The target is TreP: MKFIKTIENLLTKAEQKGQAILNGRMNLGWGIFSDLQEKYAIEIDGNKLVMRHWGTQTIEIDLGMKEIVSYYGESNSDRDSLNTLVYCLGIAPNFRYLPSKDLFIYEN

The starting minibinder: SLRAQFKLLKKQQRKAKKEIDEAKAAGGGEGDLQAIKAASMAEFAKDFIELVKAEHGGTLTPAQQAEMEKNLKMMSALLDKIIEKMIAQ

Computed backbone of the complex, before any changes:
């Protein structure tokens, strides 16, 4: 629920302005946090949507065809953010993360 | 990428903690701990530069070099603070 609202806000802003950024601080332990960094970013250029997580591109989507062009993930957060994003776009939320196998896949 | 750079930082802090804890258990003094910190900071800087260069095929444009130096300075400052907390613990 909360994550859906975050992604919807990013999508709305990106649709209006071509880009949306949610800033955050990475928890480094020891009571130390990073400075503000781009935690999530969505960019839309025509039919091309790209999302980044801490600066790493995690997905490209063709909005016209409603197709996942490419994806990358390495964490539960990547699974959850990608599933939420594609769900909001009307694409089946079938990303799976299997850390014991070092596997991040989309099940068709 | 920024994600990979932070992962390297977290890896370095875990290594530094192990070395500092071992030195404290062996009766090491402040000088020994500061030497571990200096070595850890140097190792991080070397590994960080190698990571960024590898991401760009081995060479950096002037703009990429400047961005790398900015990020290295910021992350080195964070590592410095973290290791000082380990020493003070």
């Amino acid at each position: 629920m909360k994550f859906i609202k975050t992604i919807e806000n990013l999508l709305t802003k990106a649709e209006q302005k071509g880009q949306a950024i949610l800033n955050g601080r990475m928890n480094l332990g020891w009571g130390i946090f990073s400075d503000l960094q781009e935690k999530y970013a969505i960019e839309i250029d025509g039919n091309k949507l790209v999302m980044r997580h801490w600066g790493t591109q995690t997905i490209e989507i063709d909005l016209g065809m409603k197709e996942i062009v490419s994806y990358y993930g390495e964490s539960n957060s990547d699974r959850d953010s990608l599933n939420t994003l594609v769900y909001c776009l009307g694409i089946a939320p079938n990303f799976r993360y299997l850390p014991s196998k070092d596997l991040f896949i989309y099940e068709n | 990428s920024l994600r990979a750079q932070f992962k390297l930082l977290k890896k370095q802090q875990r290594k530094a903690k192990k070395e500092i804890d071992e030195a404290k258990a062996a009766g090491g003094g402040e000088g020994d701990l500061q030497a571990i910190k200096a070595a850890s900071m140097a190792e991080f800087a070397k590994d960080f530069i190698e990571l960024v260069k590898a991401e760009h095929g081995g060479t950096l444009t002037p703009a990429q070099q400047a961005e790398m130096e900015k990020n290295l300075k910021m992350m080195s400052a964070l590592l410095d603070k973290i290791i000082e907390k380990m020493i003070a613990q």

All structures and binding outcomes described here are computed predictions, not measurements.

## Variant 1: Arg3→Leu

Arg3, in the binder's first helix, forms salt bridges with the target's Glu74 and Asp78, hydrogen-bonds to His53 and rests against Thr56. With leucine here, the design ranks lower than the start and has no reliable placement on TreP. Leucine's side chain offers neither charge nor hydrogen bonds, which this acidic patch probably requires.

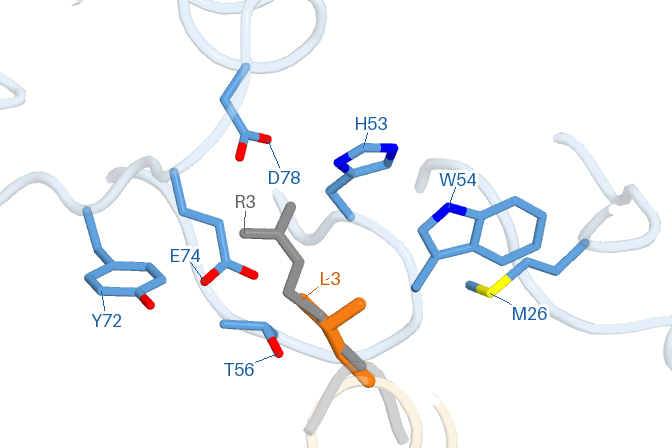
Arg3→Leu, with the old side chain gray, the new one orange, and target residues including His53, Glu74 and Asp78 blue. Only one of the repeated predictions is pictured each time, with dashes for its possible hydrogen bonds; a bond that most other predictions lack is treated as absent in the text.

## Variant 2: Ala77→Gln

Ala77, in the binder's third helix, makes no lasting contact with TreP. The swap leaves the ranking about level and is not kept. Glutamine finds no steady partner either, which may be why little changes.

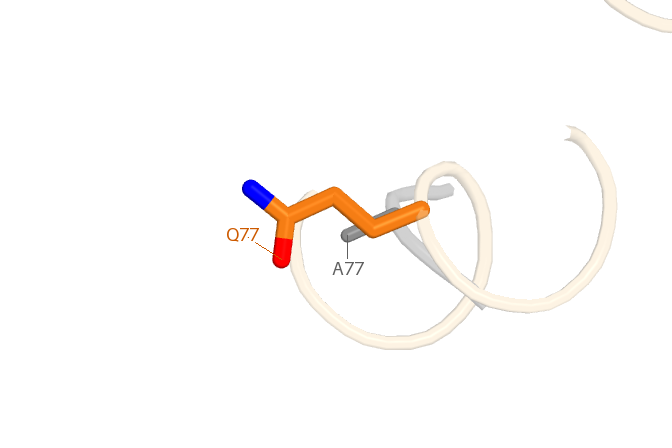
Ala77→Gln, with no target residue near enough to draw.

## Variant 3: Arg3→Tyr and Leu78→Gln

The binder's salt-bridging Arg3 changes along with Leu78, a third-helix residue lying against the target's Leu28. Predicted binding is far weaker. No convincing complex forms, plausibly because one swap removes a charge while the other makes a hydrophobic contact polar.

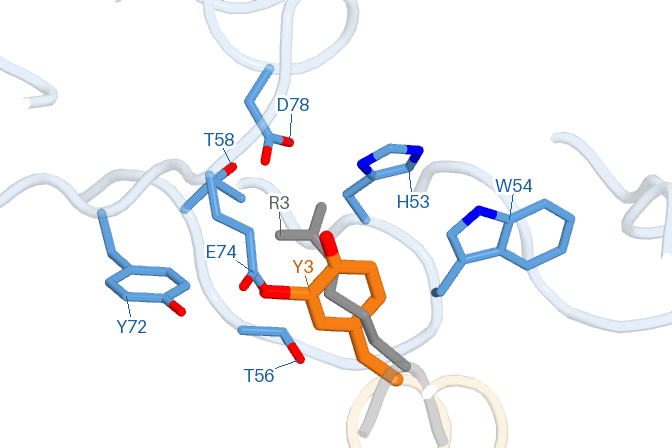
Arg3→Tyr beside the target's His53, Glu74 and Asp78.

## Variant 4: Glu19→Ala and Ala77→Lys

Neither Glu19, in the binder's first helix, nor Ala77 steadily touches TreP. This variant ranks about the same as the start, which stays in place. The new side chains also lack lasting target contacts, consistent with that result.

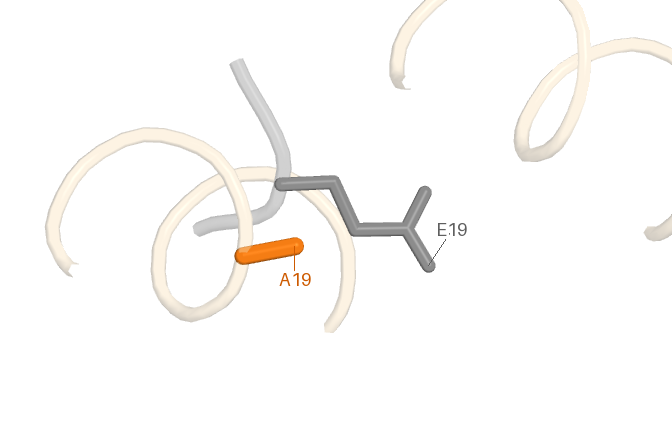
Glu19→Ala, with no target residue close enough to show.

## Variant 5: Arg3→Tyr and Lys17→Phe

In the binder's first helix, Arg3 meets the acidic patch and Lys17 leans on the target's Trp30. The pair ranks far lower, and its position on TreP is uncertain. Phenylalanine could in principle suit tryptophan, but any benefit apparently cannot offset losing arginine.

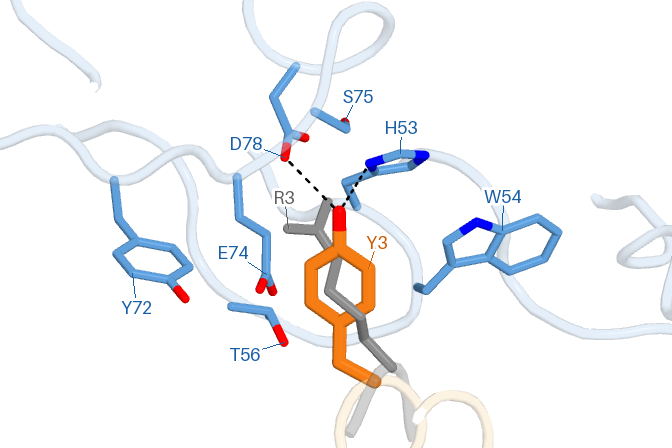
Arg3→Tyr near the target's Trp54, Glu74 and Asp78.

## Variant 6: Ser1→Tyr and Lys85→Tyr

Ser1, at the binder's tip, hydrogen-bonds to the target's Thr56, while third-helix Lys85 lies against the target's Trp30 and Ile32. The variant is predicted to bind far more weakly and has no dependable binding mode. Either bulky ring may fit poorly; their effects cannot be separated.

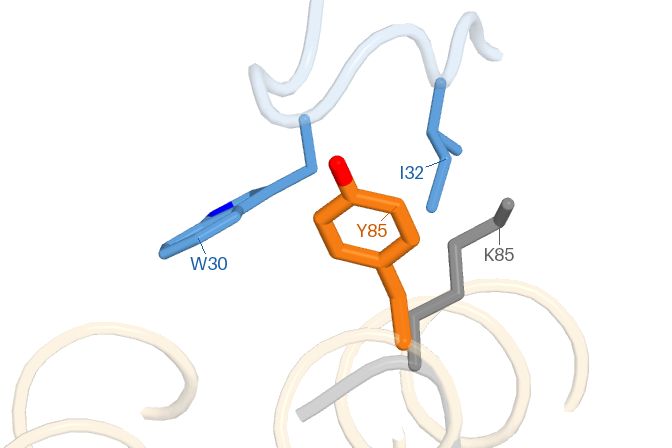
Lys85→Tyr with the target's Trp30 and Ile32.

## Variant 7: Arg3→Asn and Lys81→Phe

The binder's Arg3 pairs with the acidic patch, whereas third-helix Lys81 only grazes the target's Ile32. The ranking falls steeply, and the binder cannot be placed with confidence. Asparagine is probably too short and too neutral to replace arginine, though phenylalanine may contribute to the loss.

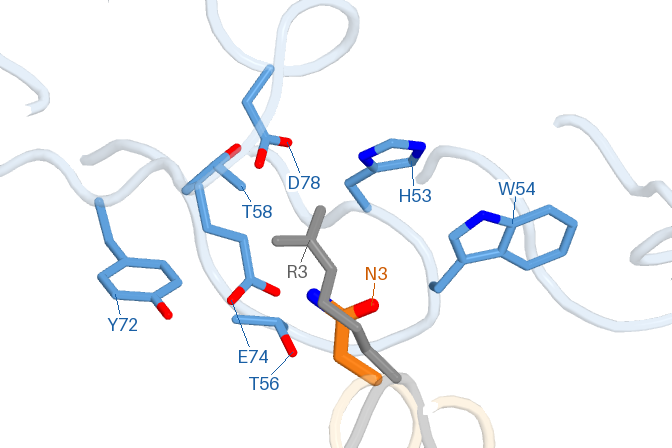
Arg3→Asn, overlaid on the earlier design's pose, near the target's His53, Glu74 and Asp78.

## Variant 8: Leu78→Gln and Met86→Tyr

From the binder's third helix, Leu78 touches the target's Leu28, and Met86 the target's Trp30. Much weaker binding is predicted. No clear arrangement emerges even with Arg3 intact, suggesting that hydrophobic packing also matters, although neither swap is isolated.

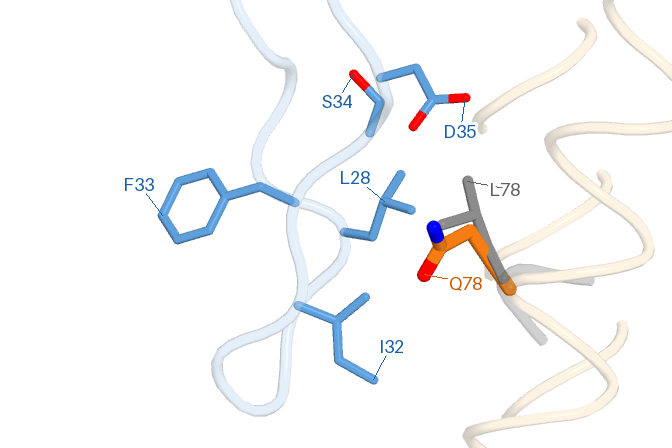
Leu78→Gln near the target's Leu28, Ile32 and Ser34.

## Variant 9: Asp21→Lys and Leu78→Ile

The binder's first-helix Asp21 has no steady target partner, and its Leu78 rests on the target's Leu28. This variant ranks higher and becomes the best design so far, so both swaps carry forward.

Ile78 now meets the target's Trp30 and Ile32, while Lys21 stays off the interface. Elsewhere, the binder's Leu2 reaches the target's Trp54 and its Lys70 pairs with the target's Asp35, though some other packing is lost. Isoleucine's branching may suit this hydrophobic loop, but the charge reversal could also help.

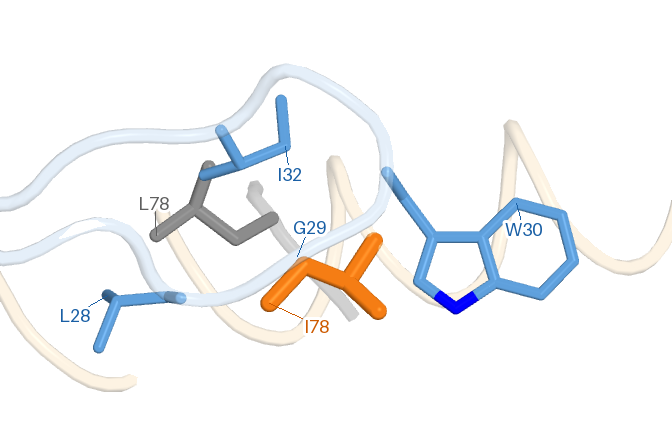
Leu78→Ile, with the old binder overlaid on the new pose, by the target's Leu28, Trp30 and Ile32.

## Variant 10: Gln13→Gly and Lys81→Ser

The binder's first-helix Gln13 hydrogen-bonds to the backbone of the target's Leu28, and its Lys81 now lies against the target's Trp30. The pair is predicted to bind more tightly, and both swaps are kept.

Ser81 hydrogen-bonds to Trp30's backbone, Gly13 just brushes that tryptophan, and the binder's Arg14 takes over from Lys17 against it. Smaller side chains may let the target loop settle closer, though neither swap can be credited alone.

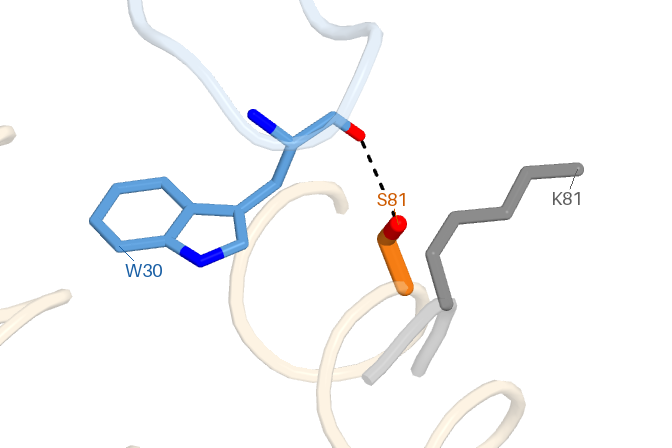
Lys81→Ser beside the target's Trp30.

## Variant 11: Glu19→Ala

The binder's Glu19 still has no lasting contact with TreP. Alanine ranks far below the best design so far. It makes no steady contact either, but the binder's Leu2 and Phe6 leave the target's Trp54 as other contacts shift. These changes do not clearly explain so large a drop, especially as the starting design tolerates this swap alongside Ala77→Lys.

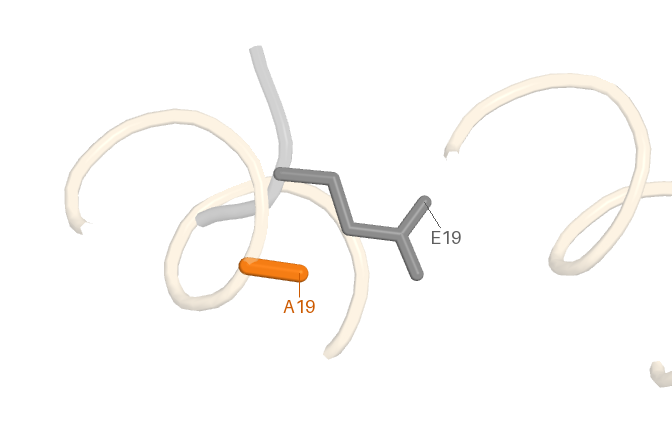
Glu19→Ala, with no target residue within drawing range.

## Variant 12: Arg3→Glu and Met74→Tyr

The binder's Arg3 bridges to the acidic patch, and third-helix Met74 sits against the target's Leu28 and Ser34. Modelled binding weakens sharply. Tyr74 gains hydrogen bonding to the target's Asp35, but Glu3 puts negative charge beside the target's Glu74. Repulsion in place of salt bridges is the likely main cost.

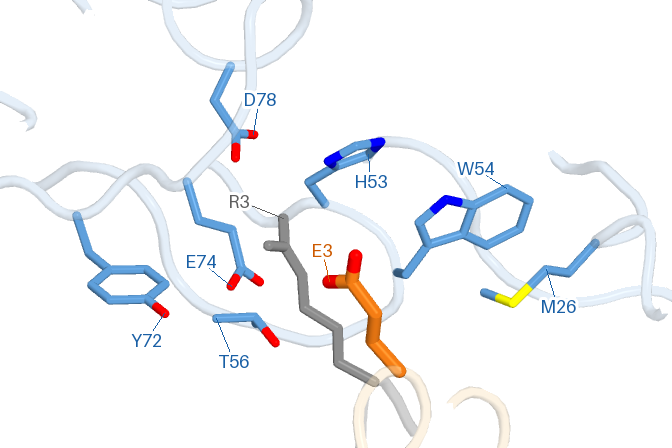
Arg3→Glu near the target's Trp54, Glu74 and Asp78.

## Variant 13: Leu2→Gln and Glu67→Ser

The binder's first-helix Leu2 contacts the target's Gln37 and Trp54; its third-helix Glu67 has no regular target partner. Together the swaps rank lower. Gln2 keeps Gln37 but loses Trp54, and Ser67 adds no contact, so reduced hydrophobic packing is a plausible cause.

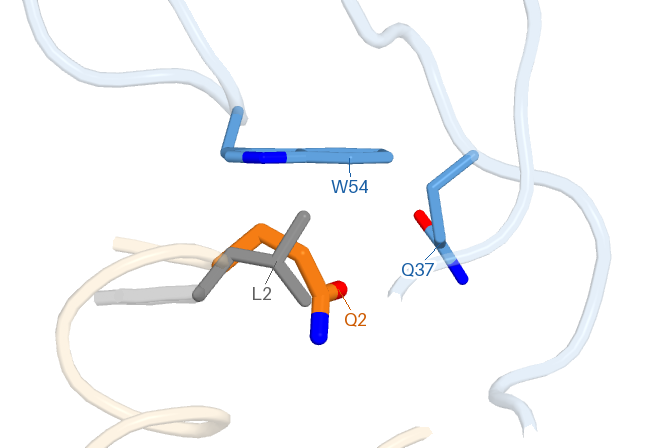
Leu2→Gln with the target's Gln37 and Trp54.

## Variant 14: Ile78→Val

The binder's Ile78 nestles among the target's Leu28, Trp30 and Ile32. Valine, just one carbon smaller, is predicted to bind far more weakly. It retains only Leu28, and the binder's Phe6 loses the target's Trp54. Branching alone seems insufficient without isoleucine's reach.

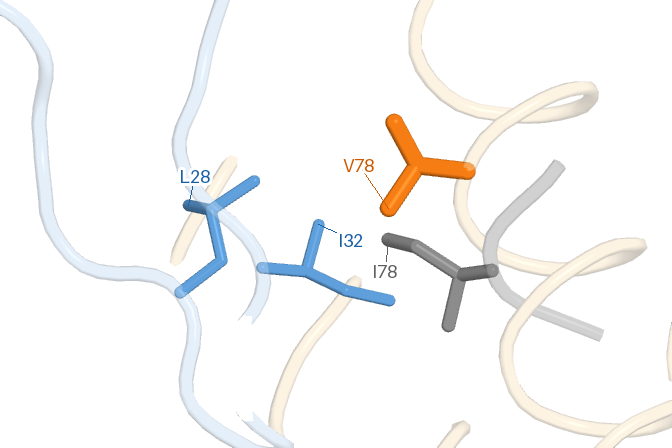
Ile78→Val, with the old binder overlaid on the new pose, by the target's Leu28 and Ile32.

## Variant 15: Leu9→Ala

Leu9, in the binder's first helix, presses against the target's Leu28. Trimming it sends the design far down the ranking, with no trustworthy placement on TreP. Alanine's methyl group is probably too small to sustain this hydrophobic contact.

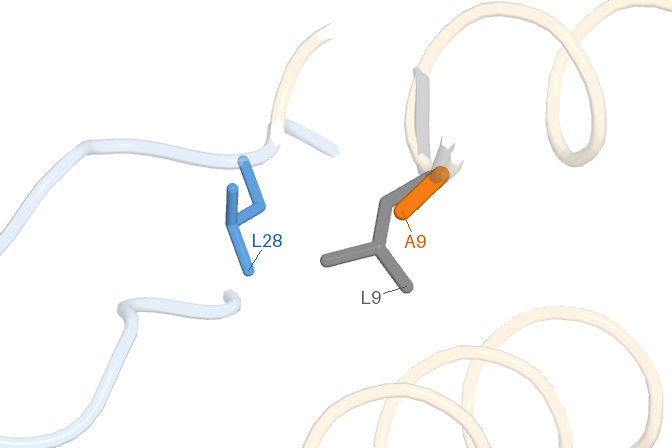
Leu9→Ala beside the target's Leu28.

## Variant 16: Glu67→Arg

The binder's Glu67 makes no persistent contact with TreP. With arginine, predicted binding is tighter, making this the best design so far. Arg67 joins the binder's Lys70 in salt-bridging to the target's Asp35, likely because a long, positive side chain can reach and complement that carboxylate.

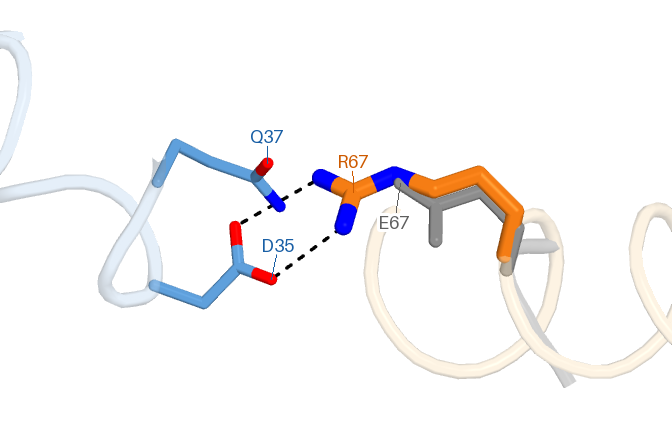
Glu67→Arg near the target's Asp35 and Gln37.

## Variant 17: Phe6→Met and Lys70→Asp

The binder's first-helix Phe6 lies among the target's Met26, Leu28, Ser34 and Trp54, while its third-helix Lys70 pairs with the target's Asp35. This variant ranks far lower. Met6 keeps only Met26 and Leu28, Asp70 faces a like charge, and Arg67's salt bridge disappears. Poorer packing and repulsion may both contribute.

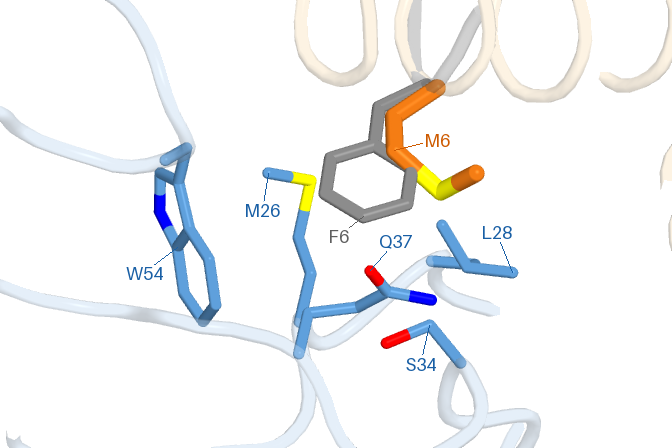
Phe6→Met among the target's Met26, Leu28, Ser34 and Trp54.

## Variant 18: Ala77→Phe and Ile78→Trp

The binder's Ala77 now touches the target's Ile32, and its Ile78 spans the target's Leu28, Trp30 and Ile32. Binding is expected to be much weaker. Phe77 has no steady partner, Trp78 trades Trp30 and Ile32 for the target's Ser34 and Asp35, and Arg67's salt bridge breaks. The rings may be too large for this loop.

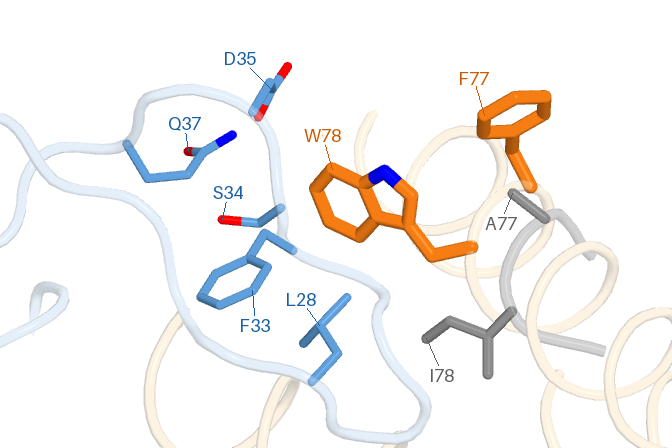
Ile78→Trp and Ala77→Phe, with the old binder overlaid on the new pose, near the target's Leu28, Ser34 and Asp35.

## What the predictions favor

The overall best is variant 16, which ranks far higher than the start and carries Gln13→Gly, Asp21→Lys, Glu67→Arg, Leu78→Ile and Lys81→Ser.

Its sequence: SLRAQFKLLKKQGRKAKKEIKEAKAAGGGEGDLQAIKAASMAEFAKDFIELVKAEHGGTLTPAQQARMEKNLKMMSAILDSIIEKMIAQ

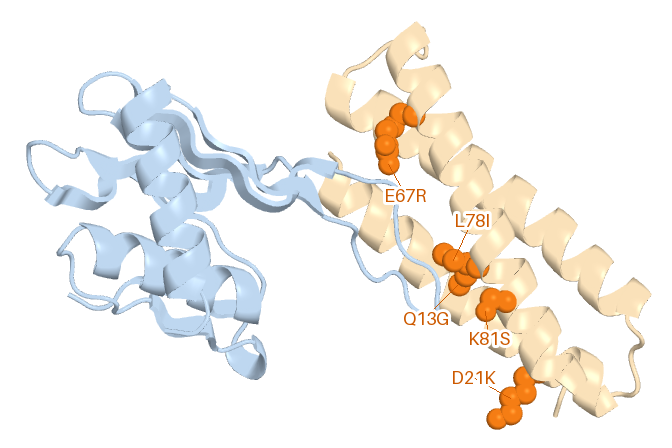
The final complex, with TreP pale blue, the binder pale orange, and side chains that differ from the start as orange spheres.

The predictions favor positive charge opposite TreP's acidic residues: arginine at binder position 3 for the target's Glu74 and Asp78, and the binder's Arg67 and Lys70 for the target's Asp35.

They also favor closely sized hydrophobic side chains. The binder's Leu2 and Phe6 cover the target's Trp54, its Phe6 and Leu9 meet the target's Leu28, and its Ile78 spans the target's Leu28, Trp30 and Ile32. Small binder residues near Trp30, Gly13 and the hydrogen-bonding Ser81, are favored as a pair.

The predictions argue against replacing Arg3, facing the target's acids with acids, shrinking Leu9 or Ile78, and, on the evidence of paired swaps, putting polar or bulky residues at position 78. Even a binder residue off the interface, such as Glu19, may not be safe to change.